# A nanobody against a Flavobacteriia antibiotic biosynthesis monooxygenase

The nanobody covered a surface of the Flavobacteriia antibiotic biosynthesis monooxygenase where a lysine-rich helical stretch lay beside strands and a loop, mixing positive charges with aromatic side chains. Every structure described here, like every gain, loss or tie, was computed rather than measured.

Target sequence: MITRIVKLYFHPDKVQDFLDCFEDVKHKVNQFEGCRGMKLMRSETEVGLFFTYSQWDSESALENYRNSDTFKGLWSKIKPFFKEKSGAWTVADYYNGFNS

Starting nanobody: EVQLVESGGGLVQAGGSLRLSCAASGFTVSSYNTYWYRQAPGKEREWVAAIDYKGSIRYADSVKGRFTISRDNSKNTVYLQMNSLKPEDTAVYYCNVDDPEEPEFGPDYWGQGTQVTVSS

The two are predicted to dock like this:
Amino acid sequence: MITRIVKLYFHPDKVQDFLDCFEDVKHKVNQFEGCRGMKLMRSETEVGLFFTYSQWDSESALENYRNSDTFKGLWSKIKPFFKEKSGAWTVADYYNGFNS
Amino acid sequence: EVQLVESGGGLVQAGGSLRLSCAASGFTVSSYNTYWYRQAPGKEREWVAAIDYKGSIRYADSVKGRFTISRDNSKNTVYLQMNSLKPEDTAVYYCNVDDPEEPEFGPDYWGQGTQVTVSS
Repeated sequence: MITRIVKLYFHPDKVQDFLDCFEDVKHKVNQFEGCRGMKLMRSETEVGLFFTYSQWDSESALENYRNSDTFKGLWSKIKPFFKEKSGAWTVADYYNGFNS
Repeated sequence: EVQLVESGGGLVQAGGSLRLSCAASGFTVSSYNTYWYRQAPGKEREWVAAIDYKGSIRYADSVKGRFTISRDNSKNTVYLQMNSLKPEDTAVYYCNVDDPEEPEFGPDYWGQGTQVTVSS
């Protein structure tokens, strides 16, 4: 199981356009084969700053999603809304205190 | 090794037309998303038009109906046909591509830009 974290930073006046695009695809992502779930998080203090946090069965499952029309279609629509270049990281737990 | 070269800019009177070209080398342009941006002096860079890897086309509201993006795969080139030009369209125009498989942290390629100046 692997975790994918993506930073998305939009112009403030484009945030609603992004959220509309996200609504159209969010369930397709959650239901994509090998996806264990995805959540969208937004900054409490910086307008336009968002993160997605998703978990996948494997790197192959994540790669299948990233090669899909679901992902590619979403990305091509939201890139015009970015204020800053996005970032993305594939990570695994080093320590998980949530189960302590 | 990946390069984008914009051309076709110049001085034109209001109501005139220009066609910008973004010639790509080092990759196949039809496999990538291509975007046109512009930046006027003292302003932030602004998205203008896009053609994605599937050929789907989108425009900013400010240029809809006046600008047309197109792609010629045989020349590995993307065009921006700009009609009914206004002084507000004066800017440096940039083409930008991303790889739809690695858009988050893959190469983010930009051309050097081409100046468009629209006189009243």

Residues are numbered sequentially along each chain, not by an antibody scheme. Each variant was built on the best design so far, called the incumbent, and compared with it.

## The helical face and its lysines

Predicted affinity was roughly maintained after R58T, and the starting design remained the incumbent. In CDR2, R58 had lain against target K77 and hydrogen-bonded to its backbone. Threonine made no lasting contact, but a new hydrogen bond from binder D52 to target S76 may have compensated.

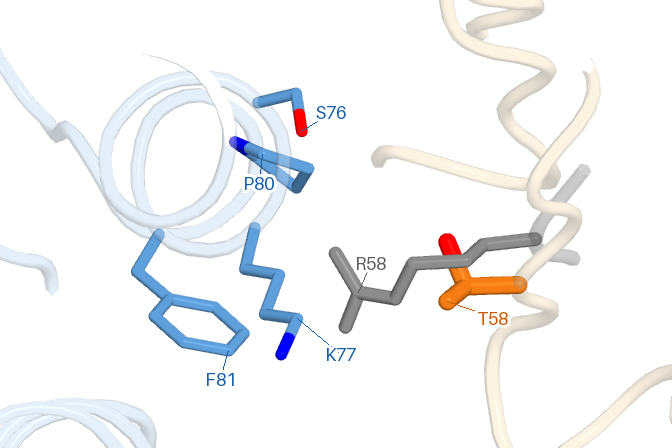
R58T is shown near target S76 and K77, with the old side chain gray, the new one orange and target residues blue. Each close-up shows one of several predicted models, with close polar atoms joined by dashes; the text counts only contacts that most of the models share.

D98K seemed to diminish predicted affinity sharply. D98, in CDR3, had formed a salt bridge with target K79, and the variant could not be placed reliably. Facing one lysine with another probably turned attraction into repulsion.

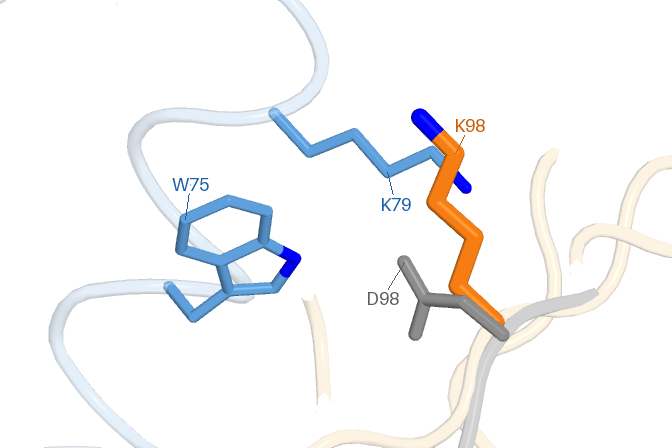
D98K is overlaid on the earlier pose beside target W75 and K79.

Against the incumbent, Y53F won on predicted affinity and was carried forward. This CDR2 ring gave up its hydrogen bond to target D69 but rested against both D69 and K72. Binder N33 gained a hydrogen bond to the K72 backbone and, with binder Y35, reached target S76, although binder E101 lost its salt bridge to K72. Removing the hydroxyl may have let CDR1 settle against the helix.

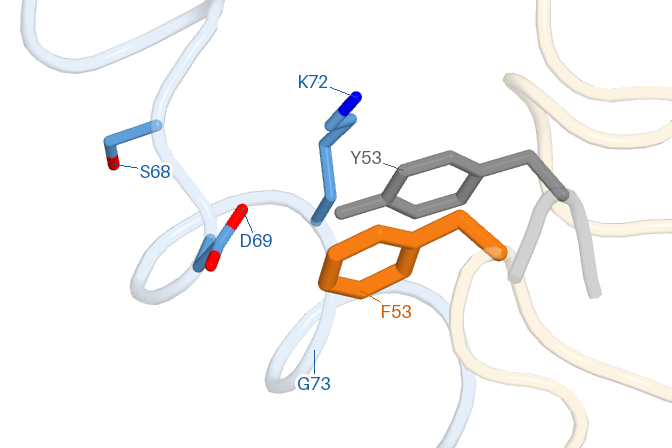
Y53F is shown with target D69, K72 and G73.

The F53V+N96F mutations severely compromised predicted affinity, leaving no dependable model of the complex. They removed both the ring against target D69 and K72 and the CDR3 amide that hydrogen-bonded to target K79. Either loss could have been responsible.

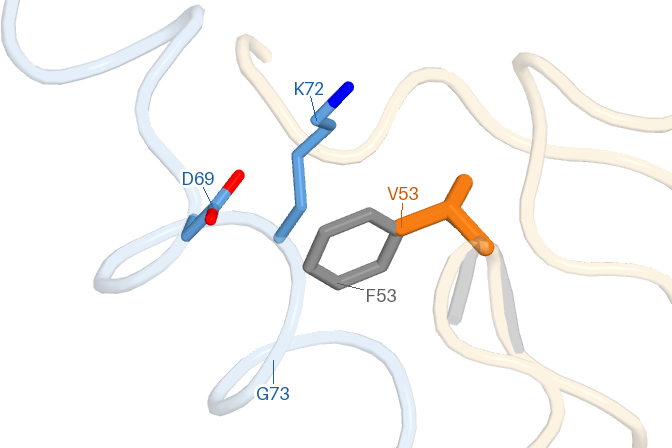
F53V is overlaid on the earlier pose near target D69 and K72.

For Y35I+D98F, the computed result was a large loss of binding relative to the incumbent. In CDR1, isoleucine touched target K79 and P80, whereas tyrosine had touched S76 and K79. F98 lay against K79 but could not pair with its charge, a plausible cost that could not be separated from that of Y35I.

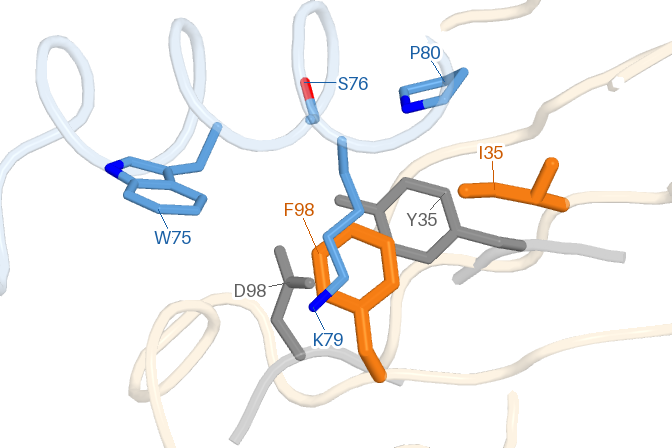
Y35I+D98F is shown with target S76, K79 and P80.

## CDR3 and the neighboring contacts

The predicted effect of D108E on binding was strongly unfavorable. In the incumbent, this CDR3 aspartate only grazed target K85. The longer glutamate formed a salt bridge with target K79, but binder N33 and Y35 lost contact with target S76, and N33 its hydrogen bond to target K72. The bridge may have come at the expense of CDR1's fit.

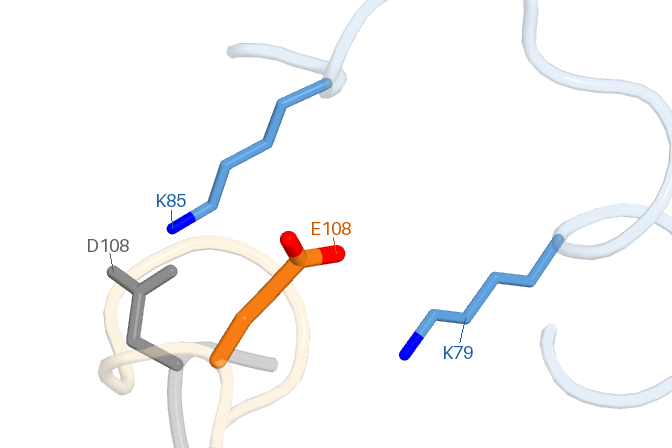
D108E is shown with target K79 and K85.

Predicted affinity increased greatly after F105M+P107D, which became the incumbent. Within CDR3, methionine kept phenylalanine's contact with target A88, while aspartate replaced an unengaged proline and formed a salt bridge with target K85. Binder R58 also gained a hydrogen bond to target S76. The new charge pair offered a reasonable explanation, although neither mutation was made alone.

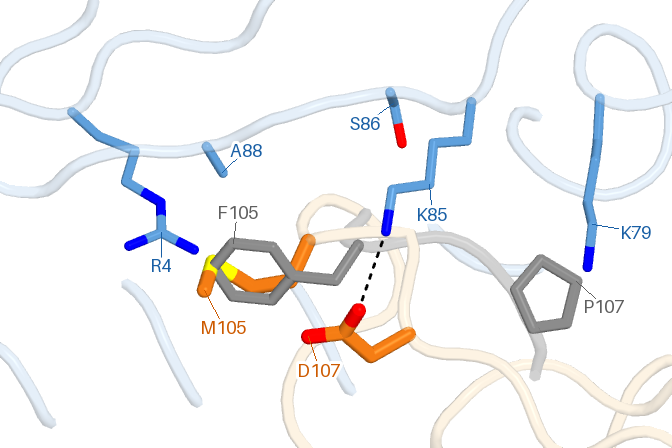
F105M+P107D is shown with target K85, S86 and A88.

P100F appeared to enhance modelled affinity and was retained. Proline had only brushed target N67, and phenylalanine found no steady partner. Elsewhere, binder Y35 gained contact with target P80, while binder E102 lost a salt bridge to target R66. These contacts did not clearly explain the gain.

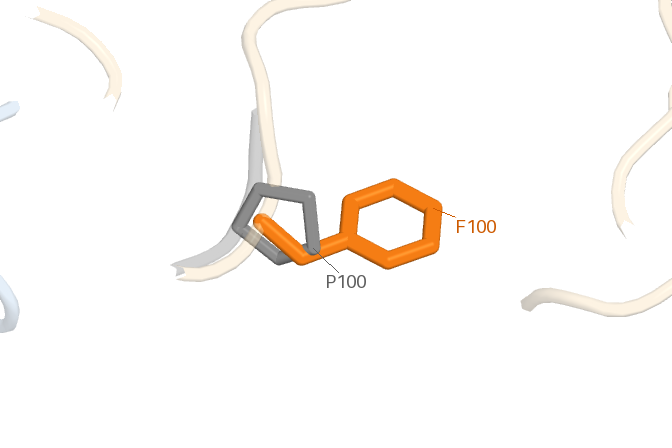
P100F is shown with no target residue near enough to be drawn.

Against the new incumbent, F53L+D107T lost heavily on predicted affinity. Leucine still touched target K72 but no longer D69, and neutral threonine could not sustain the salt bridge to target K85. Both CDR2 packing and CDR3 charge pairing may have mattered.

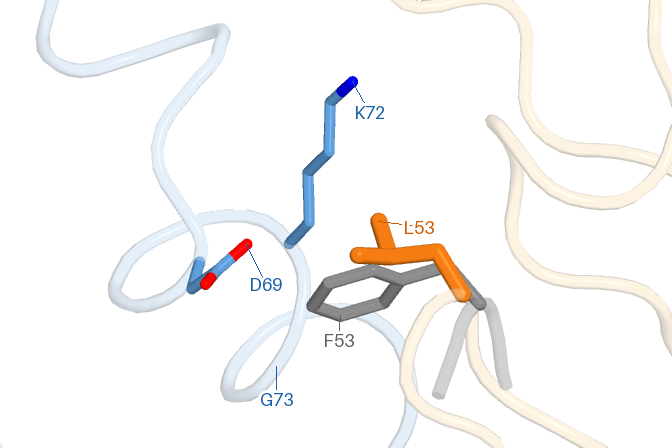
F53L is shown with target D69, K72 and G73.

The E102W mutation compromised predicted affinity. This CDR3 glutamate had paired with target R4 and lain against R66, whereas tryptophan merely skimmed R66. An acid apparently suited these arginines better than a large neutral ring did.

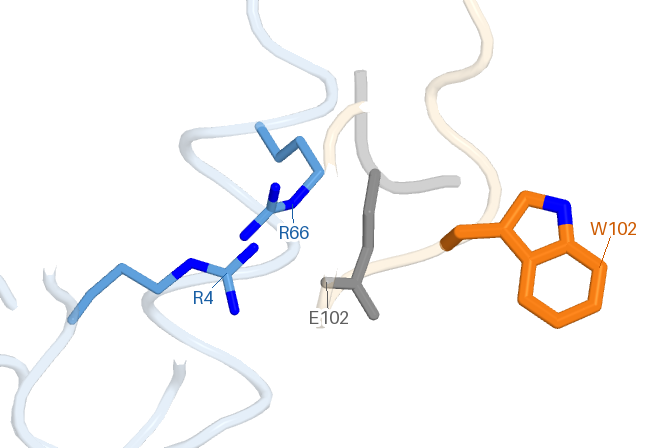
E102W is shown with target R4 and R66.

For E104Y+D107R, modelled binding fell below that of the incumbent. Binder E104 had formed a salt bridge with target R4, nestled against V6, R66, F71 and W75, and hydrogen-bonded through its backbone to S86 and G87. Tyrosine only grazed target R4 and A88, and R107 lost the pairing with target K85. Removing both acids probably made CDR3 a poorer match for this basic surface.

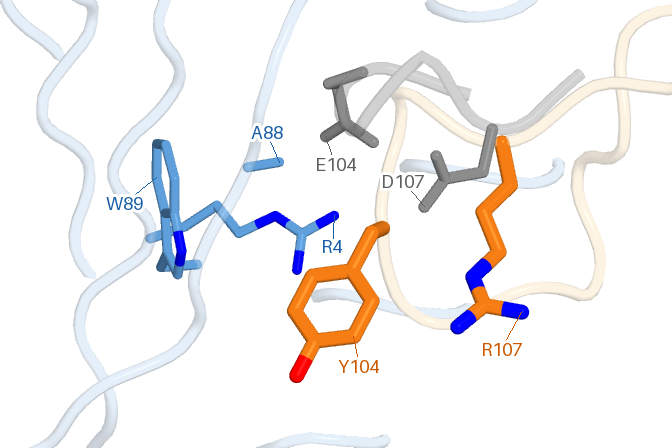
E104Y+D107R is shown near target R4 and A88, with the old binder overlaid on the new pose.

## Around target S76 and K79

The computed effect of N33Q+R58Y on binding was strongly unfavorable. The longer glutamine still touched target S76 but lost the hydrogen bond to the K72 backbone. Tyrosine scarcely reached target S76 and K77, forfeiting arginine's hydrogen bond to S76. Binder E102 also came near the like-charged target E59, so several causes were possible.

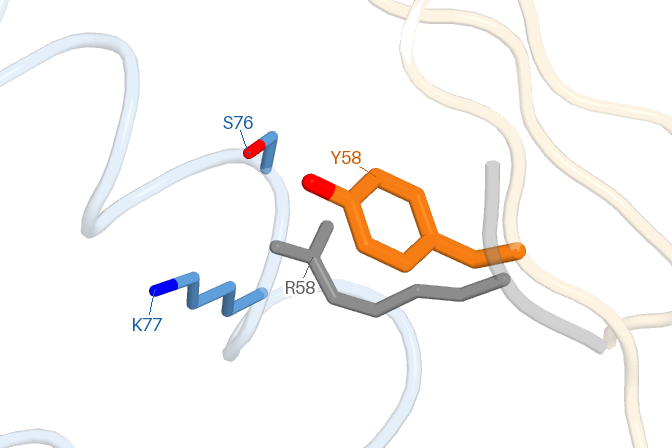
R58Y is shown with target S76 and K77.

Predicted affinity decreased steeply after Y35R+D98Y, and no reliable binding orientation emerged. Binder Y35 had covered target S76, K79 and P80, while D98 had paired with K79. Adding a positive charge near that lysine while removing an acidic partner was probably a poor combination.

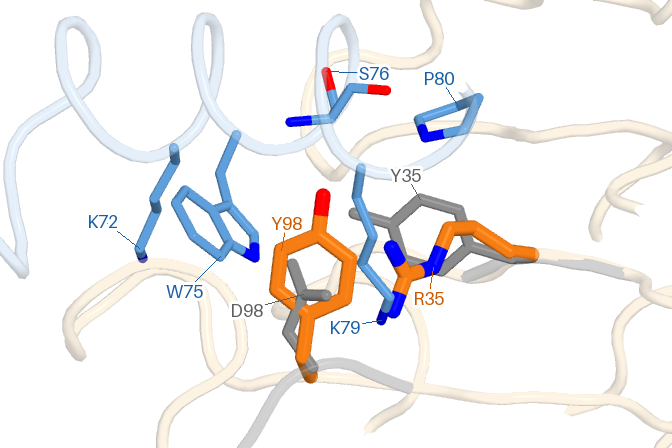
Y35R+D98Y is overlaid on the earlier pose near target S76, K79 and P80.

## The aromatic patch and the rim

P103A+M105Y seemed to diminish predicted affinity. In CDR3, proline had rested on target F71 and W75, whereas alanine only brushed R4. Binder position 105 made marginal contacts before and after. Binder F100 now met target F71 and K72, and E102 left target R4 and R66, suggesting that the loop had rearranged.

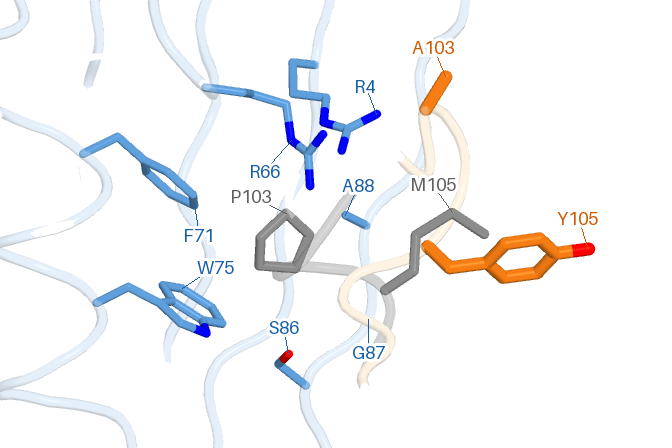
P103A+M105Y is shown with target R4, F71, W75 and A88.

Against the incumbent, D108W lost on predicted affinity. By this stage binder D108 formed a salt bridge with target K79. Tryptophan lay against target K79, F82 and K85, but the broader contact apparently did not repay the missing charge.

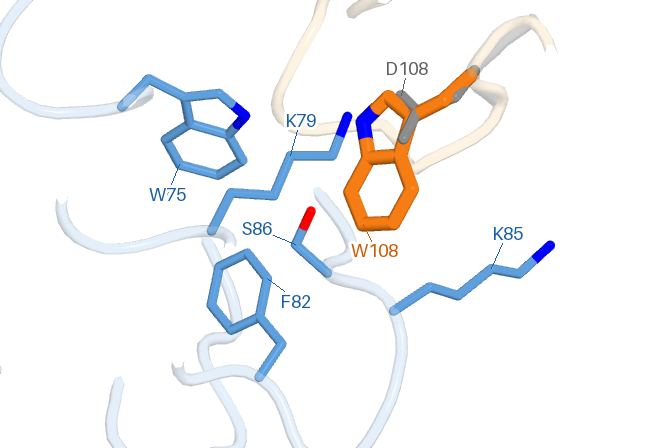
D108W is shown with target K79, F82 and K85.

The S31R mutation largely spared predicted affinity and was not adopted. Serine and arginine alike made only glancing contact with target K72, consistent with a tolerant CDR1 position at the rim.

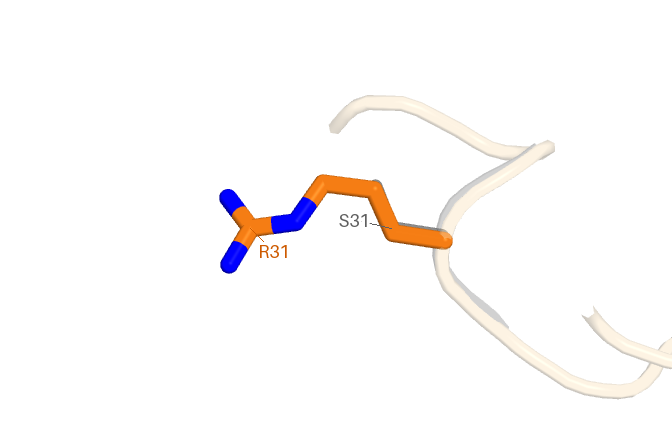
S31R is shown with no target residue near enough to be drawn.

For E104D, the computed binding result was near parity, and the incumbent stayed. Aspartate preserved the salt bridge to target R4, the contacts with V6, F71 and W75, and the backbone hydrogen bond to S86. The exact length of this acid seemed to matter little.

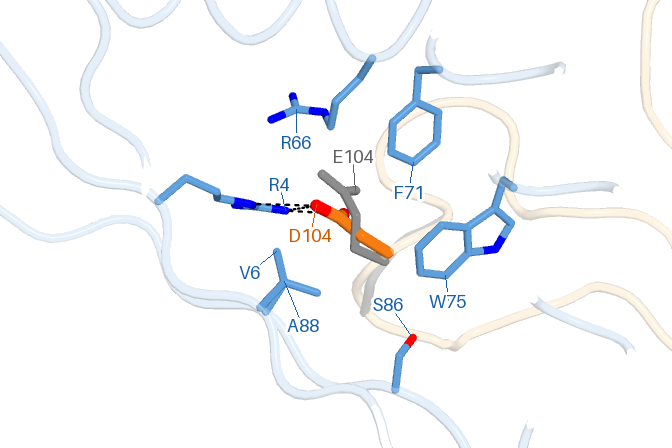
E104D is shown with target R4, V6, F71 and W75.

The predicted effect of D107F on binding was strongly unfavorable. Phenylalanine traded the salt bridge with target K85 for contact with W75 and A88, while binder E101 and E102 lost their hold on target R66. This single mutation supported the inference that aspartate had mattered in the earlier paired changes at binder position 107.

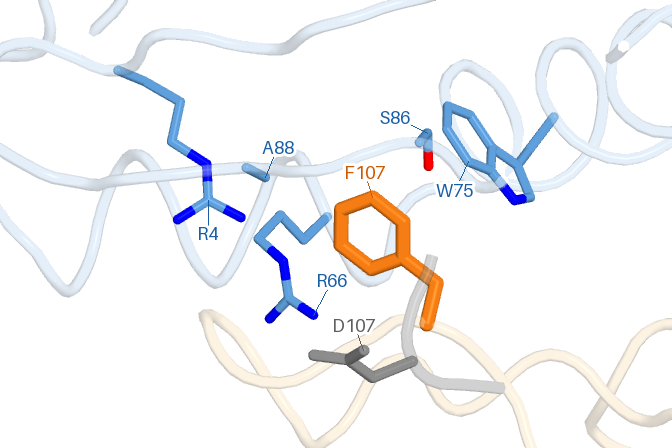
D107F is shown near target W75 and A88, with the old binder overlaid on the new pose.

## The whole interface

The best design carried Y53F+P100F+F105M+P107D. It was predicted to bind far better than the starting nanobody, and its interface was modelled with confidence.

Final nanobody: EVQLVESGGGLVQAGGSLRLSCAASGFTVSSYNTYWYRQAPGKEREWVAAIDFKGSIRYADSVKGRFTISRDNSKNTVYLQMNSLKPEDTAVYYCNVDDFEEPEMGDDYWGQGTQVTVSS

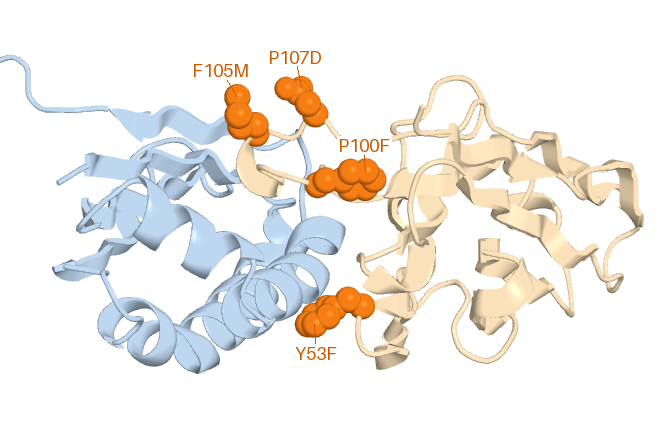
The final complex is shown with the target pale blue, the binder pale orange and the mutated side chains as orange spheres.

The predictions favored an acidic CDR3 matched to the target's positive charges: binder D98 and D108 facing K79, D107 facing K85, and E102 and either acid at 104 facing R4. Length mattered at 108, where aspartate fared much better than glutamate. Phenylalanine was preferred to tyrosine at binder position 53 and, for unclear reasons, to proline at 100. The favored design also kept hydrogen-bonding side chains at binder N33, R58 and N96, and rings at Y35 and P103 against the helix, although the losses at these positions all came from paired mutations, and R58T alone was tolerated.

The predictions argued against placing positive charge opposite target K79 or exchanging the CDR3 acids for bulky aromatics. New contacts offered no assurance of a gain when established ones were displaced.